Mutating a minibinder against a lotus thioredoxin

The target was thioredoxin H-type 1-like from the sacred lotus, Nelumbo nucifera, and the sequence used may represent just one domain of the protein.

Target sequence: MQFSLQMGHVNSCSSEKYWNQYVKGSQKPVLVYFYLSYSGRSEQFYTDVADLARKHPNVNFFKVDVELLKSIAKAYDVNGTACVLLMPNENKELVVRGKFSKMDKEELEKFLKSHL

The 64-residue starting minibinder: ARLYRIYDESDLDNIRRRFPNHRLVRITEAEARRILEERAGEEELMVFSYENDAGEDVYHVLLP

Predicted complex (target, then binder):
Amino acid sequence: MQFSLQMGHVNSCSSEKYWNQYVKGSQKPVLVYFYLSYSGRSEQFYTDVADLARKHPNVNFFKVDVELLKSIAKAYDVNGTACVLLMPNENKELVVRGKFSKMDKEELEKFLKSHL
Amino acid sequence: ARLYRIYDESDLDNIRRRFPNHRLVRITEAEARRILEERAGEEELMVFSYENDAGEDVYHVLLP
């Protein structure tokens, strides 16, 4: 049984199938948190991202392990901890609106709000 | 080969623990660029970079 998307939560994306179904299928803004599992700073920042997910239920939040999903990370030119904001265009296709690599919750929230 | 941006030496320590049968070998930027270009098809080969306290980029390759 496949786990579905949860609002107000950072959803784990561990496969290309999940990515194509839930990330690319989103009709809401998407924030993708790319992380490195062996980085302590990356792990600390996840707490901040999770807090923002709770505050912004109108945005679908996902996390992706850069090493596990190398092809997806490469497609967005991500090789470390970063957030990528995707938003539907006029044709309801998700396009990159920005990338954010600073590990700062307040700055990430400003970045998110400036594009919403 | 794939390039991964890490943050400091503590990340290298974590990598050493995760890959106990591999060795992290410090390399120059030129060596890193050559590996990333010439061995791109070896997708499991990992190169790591971080900025040290002096503001310099430091590179390591993880070898079996």

The site took in the target's loop around Y38 and S39, the helix beginning just after it with R41, the stretch from V66 through the helical lysines K70 and K74, and the loop carrying N79. The binder met it with its N-terminal segment, its first helix and a loop around its own E44. All structures were models, and every statement about binding rests on a computed assessment of the interface, with nothing measured. Each design was made from the running best and compared with it.

1. N14K changed a residue in the binder's first helix, where the asparagine had lain against target Y38 and hydrogen-bonded to its backbone. Computed binding went down, and the starting design remained the running best. The mutant could not be placed on the target with confidence. A short amide is well suited to meeting an exposed backbone, and a long, charged lysine probably could not reproduce that fit.

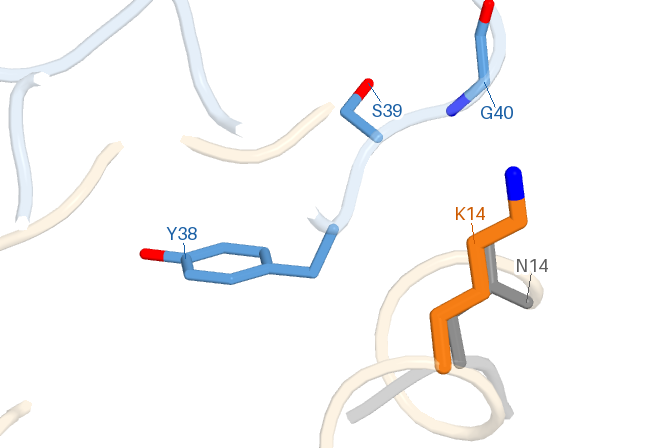
N14K beside target Y38, S39 and G40, with the old side chain in gray, the new one in orange and target residues in blue, as in all the close-ups. Here and below, any dashes link polar atoms that lie close in one sampled model; some don't hold up in repeat predictions, and the text doesn't count them.

2. E44R reversed the charge of a binder loop residue that had formed a salt bridge with target K70. Computed binding stayed about level, and the mutation was not kept. No reliable pose showed where the arginine went. Since it could not have paired with a lysine, the salt bridge seems to have contributed little at this stage.

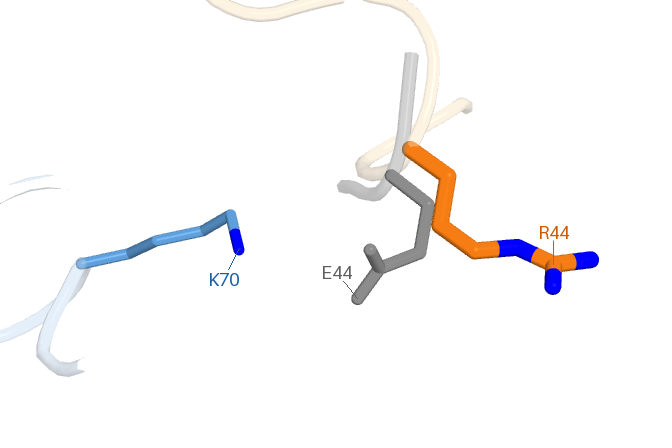
E44R and target K70.

3. Y7T and R18Y were made together. The binder's Y7, in a loop, had rested on target R41, T81 and M103, while R18, in the first helix, had a hydrogen bond to target S37 and a salt bridge with E67. There was no real change in computed binding, so the starting design stood. The docking was uncertain, leaving it open whether both mutations were harmless or one offset the other.

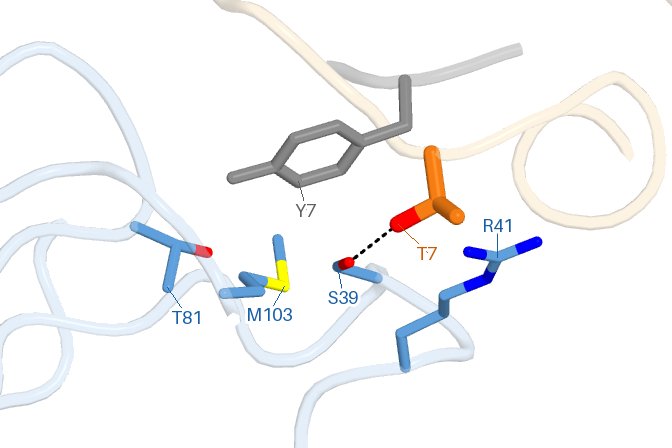
Y7T with target S39, R41, T81 and M103.

4. Y7L, on its own, put an aliphatic side chain in place of the binder ring that lay on target R41, T81 and M103. This took computed binding down and was discarded. The model offered no trustworthy contacts for the leucine, but hydrophobicity alone apparently did not replace the tyrosine in the starting arrangement.

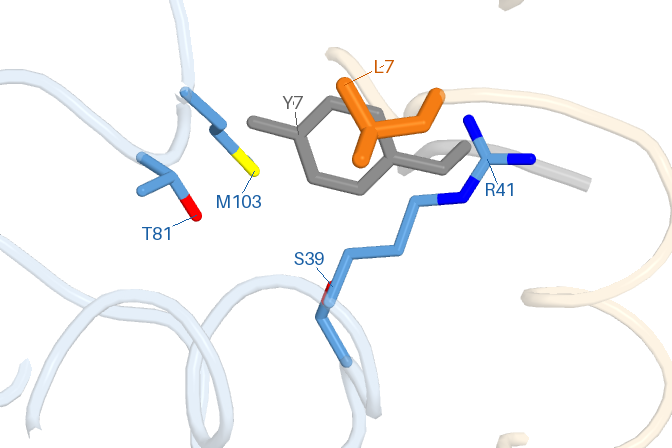
Y7L with target S39, R41, T81 and M103.

5. R2A and R5F altered the binder's N-terminal segment. R2 had leaned on target K74, and R5, in the first strand, had lain against target N79 and made a backbone-to-backbone hydrogen bond with it. Computed binding dropped, and neither mutation was retained. With no dependable pose, the cost could not be assigned to the shortened side chain at position 2 or the new ring at position 5.

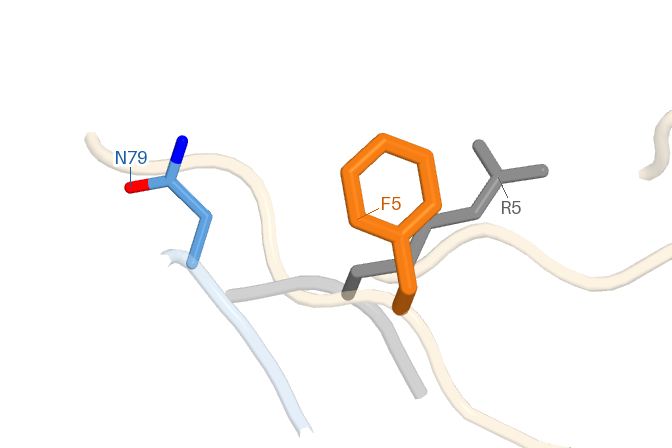
R5F next to target N79.

6. E43Y replaced a binder loop glutamate that had only grazed target K70. The result was lower computed binding, which left the running best unchanged. The tyrosine's position was unresolved. An acid near the target's lysines may have been useful even without close contact.

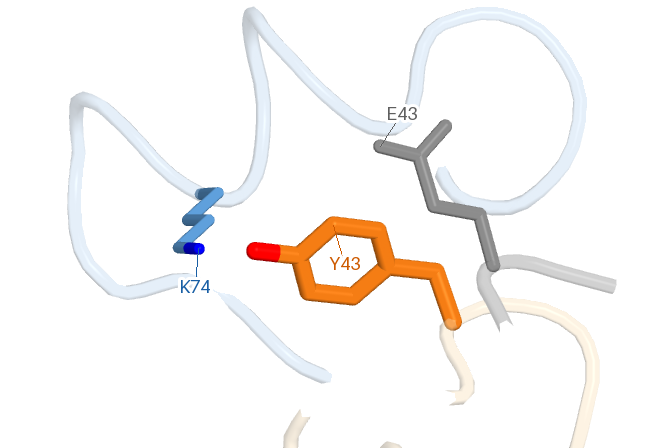
E43Y and target K74.

7. E43F put phenylalanine in place of the same glutamate at the fringe of target K70. Computed binding fell here too, and the design, which had no convincing pose, was set aside. Rings with and without a hydroxyl had fared alike, suggesting that the trouble was the lost charge or the added bulk.

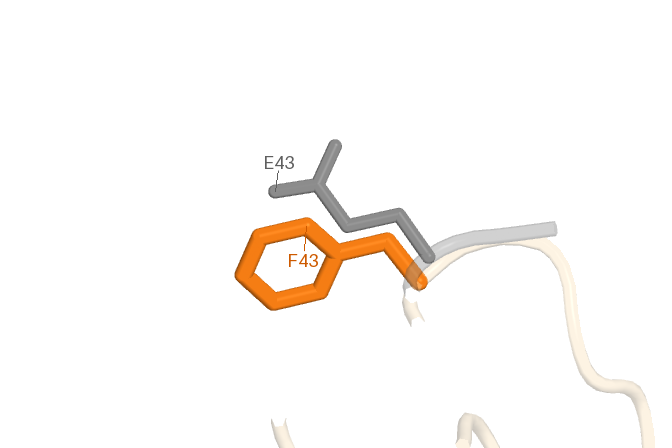
E43F, with no target residue near enough to be drawn.

8. Y4H and E44S exchanged the binder's first-strand tyrosine, which had sat on target V66, and the glutamate paired with target K70. Computed binding went down, and the starting design was kept. The complex was too uncertain to read. The earlier tolerance of arginine at position 44 pointed tentatively to the histidine, although neither mutation was tested alone.

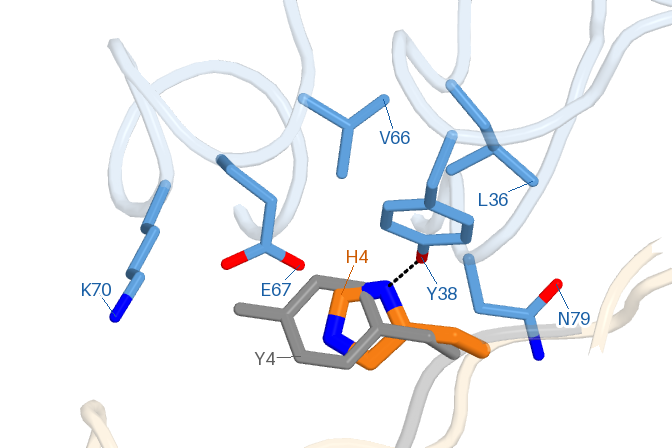
Y4H among target L36, Y38, V66, E67, K70 and N79.

9. E56R reversed a charge in the binder's fourth strand, at a position with no lasting contact with the target. Computed binding was essentially unchanged, and the mutation was not carried forward. The arginine also stayed clear of the target, as one would expect outside the interface. Elsewhere, binder Y7 lost its contact with target T81, at no evident cost.

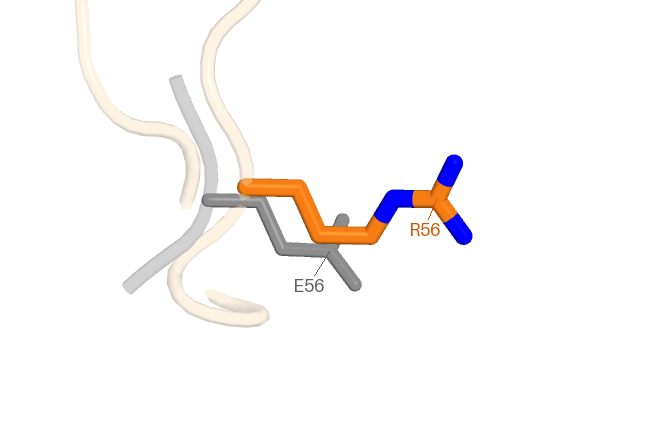
E56R, with no target residue within drawing range.

10. R2F placed an aromatic ring in the binder's N-terminal loop, where the arginine had leaned on target K74. Computed binding rose sharply, and this design became the running best. The phenylalanine settled against target V66, K70 and N79. The likely gain was twofold: a positive charge left the neighbourhood of the target's lysines, and a flat, nonpolar group covered the valine and the hydrocarbon stem of K70. A lysine is charged only at its tip, so its stem can form part of a hydrophobic patch.

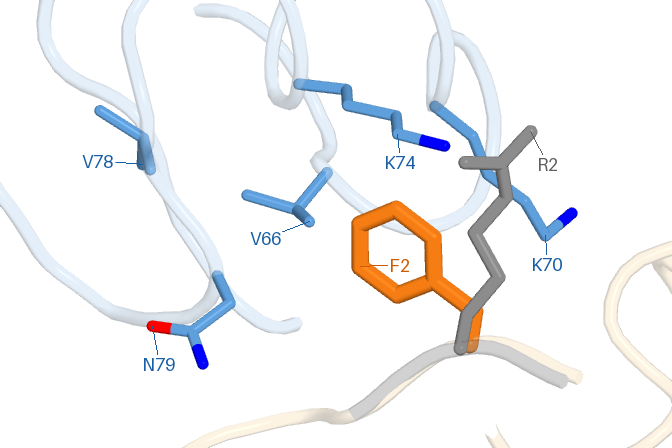
R2F with target V66, K70, K74, V78 and N79.

11. L3N and Y4L were then added to the F2 design. Binder L3 had just brushed target N79, and Y4 had been lying on target V66 and E67. Computed binding went up by a large margin, and both mutations entered the running best. The binder shifted on the target. N3 had no persistent contact, but the backbones of L4 and A1 now hydrogen-bonded to target N79, while binder R5 gave up its contacts with that residue. F2 left V66 and picked up target A73 and V78. Removing the bulky tyrosine may have let the segment slide and seat F2 better, though the share due to L3N was never separated.

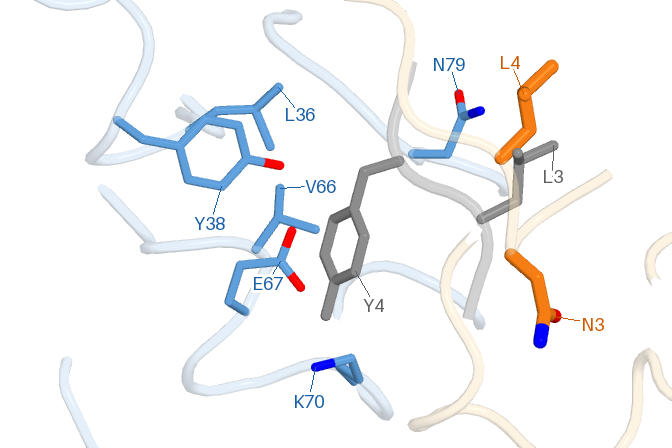
Y4L and L3N, with target L36, Y38, V66, E67, K70 and N79.

12. L4V and N14M changed the binder leucine whose backbone bonded to target N79 and the asparagine that lay on target Y38 and bonded to its backbone. Computed binding fell steeply, and the pair was rejected. V4 lay on target L36 and Y38 instead, and M14 touched Y38 and S39 without the hydrogen bond. The N-terminal segment slipped back toward its earlier arrangement: F2 returned to V66 and lost A73 and V78, A1 released N79, and R5 regained its backbone bond there. Either this slippage or the missing amide at position 14 could have been responsible, or both.

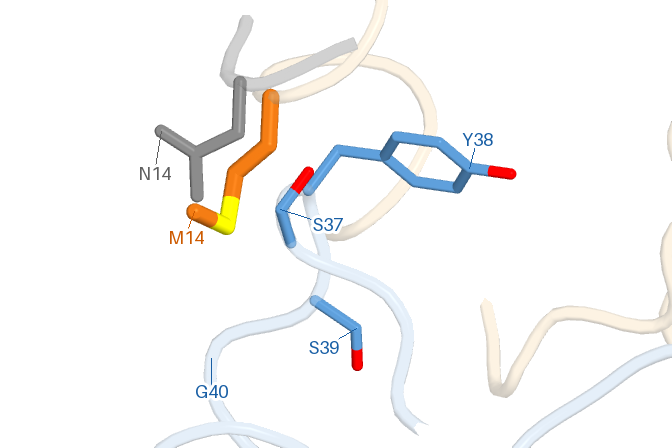
N14M beside target S37, Y38, S39 and G40.

13. Y7V shortened a binder tyrosine that, in the shifted pose, no longer had any consistent contact with the target. Computed binding went up, making this the new running best. The valine tucked against target Y38. In addition, binder R5 came to rest on target L36, and the backbone of binder E43 hydrogen-bonded to target K70. A compact nonpolar side chain probably suited the space beside Y38. Leucine had been tried here only before the shift, when the tyrosine still had contacts to lose.

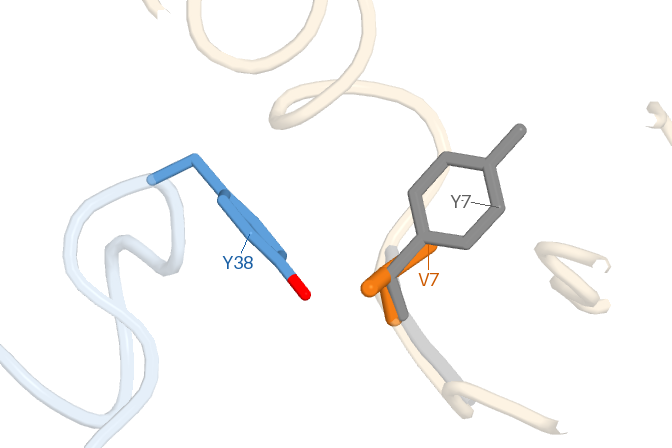
Y7V and target Y38.

14. V7E put a charge where the binder's valine had been touching target Y38. A large drop in computed binding followed, and V7 was retained. The glutamate lay against target R41 and M103, with no salt bridge seen despite the arginine. Again F2 went from A73 and V78 back to V66, and R5 took over from A1 at N79. Losing the nonpolar contact with Y38 seems to have unsettled the whole N-terminal segment.

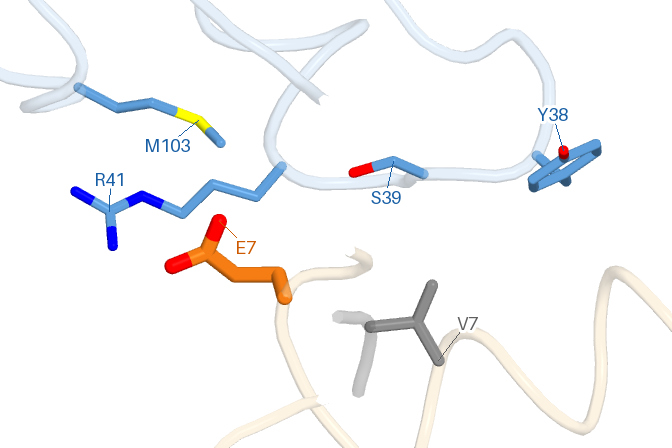
V7E with target Y38, S39, R41 and M103.

15. F2E and E43N came as a pair. Binder F2 had been nestled among target K70, A73, K74, V78 and N79, while E43 had a salt bridge with K74 and a backbone hydrogen bond to K70. Computed binding declined, so the running best stayed as it was. E2 touched only K74, and N43 kept the backbone bond but lost the salt bridge. Binder L4 also let go of N79 and E44 of K70, although binder M46 gained a contact with target E67. A carboxylate was probably a poor substitute for the ring, even among lysines, but the lost charge at position 43 may have contributed.

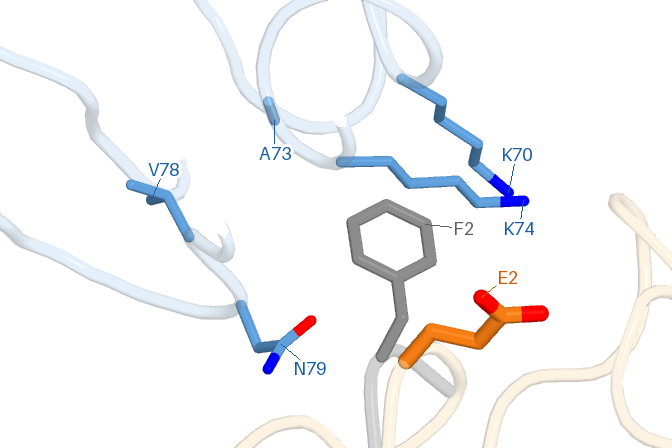
F2E among target K70, A73, K74, V78 and N79.

16. L4F enlarged the binder's first-strand leucine, whose backbone had been bonded to target N79. Computed binding went down, and the leucine was kept. F4 made only glancing contact with N79, where binder R5 moved in to bond with the backbone, and F2 lost A73, V78 and N79. As with the original tyrosine, a ring at position 4 appeared to keep F2 from its preferred seat.

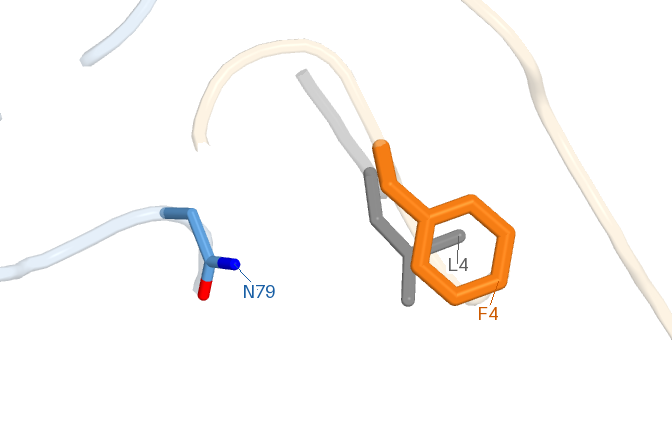
L4F next to target N79.

The best design overall was the one from design 13, carrying R2F, L3N, Y4L and Y7V. Its computed binding was far above that of the start, and its interface was predicted with confidence.

Final sequence: AFNLRIVDESDLDNIRRRFPNHRLVRITEAEARRILEERAGEEELMVFSYENDAGEDVYHVLLP

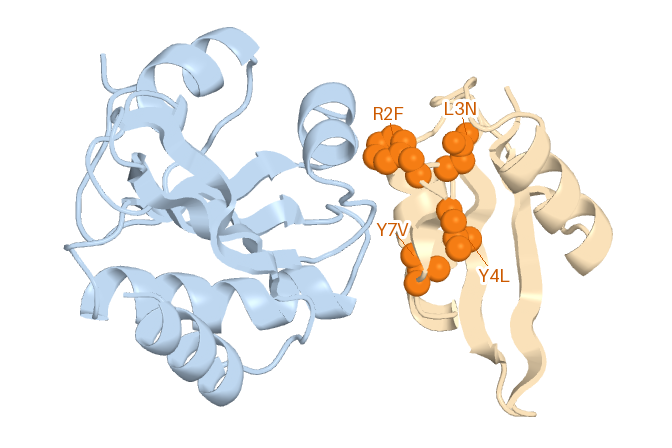
The final complex, with the target in pale blue, the binder in pale orange and the side chains that differ from the start as orange spheres.

The predictions favored a binder that held two parts of this target. At the first, they favored phenylalanine at binder position 2, set among target K70, A73, K74, V78 and N79, with the backbones of A1 and L4 bonded to N79. Leucine at position 4 went with that arrangement, and the binder's acidic E43 and E44 paired with target K74 and K70, the evidence being stronger for keeping E43.

At the second, the predictions favored surrounding target Y38 with a small nonpolar residue at position 7, the hydrophobic I15, F19 and F48, and an asparagine at position 14 to reach its backbone. Polar contacts lined the edge, with binder R18 bonded to target S37, R5 paired with E67 and D8 with R41, though none of these was tested in isolation. The models argued against rings at positions 4 and 43, glutamate at 7, lysine at 14 and, less cleanly, a charge at 2. They also warned against any mutation that drew F2 away from target A73 and V78.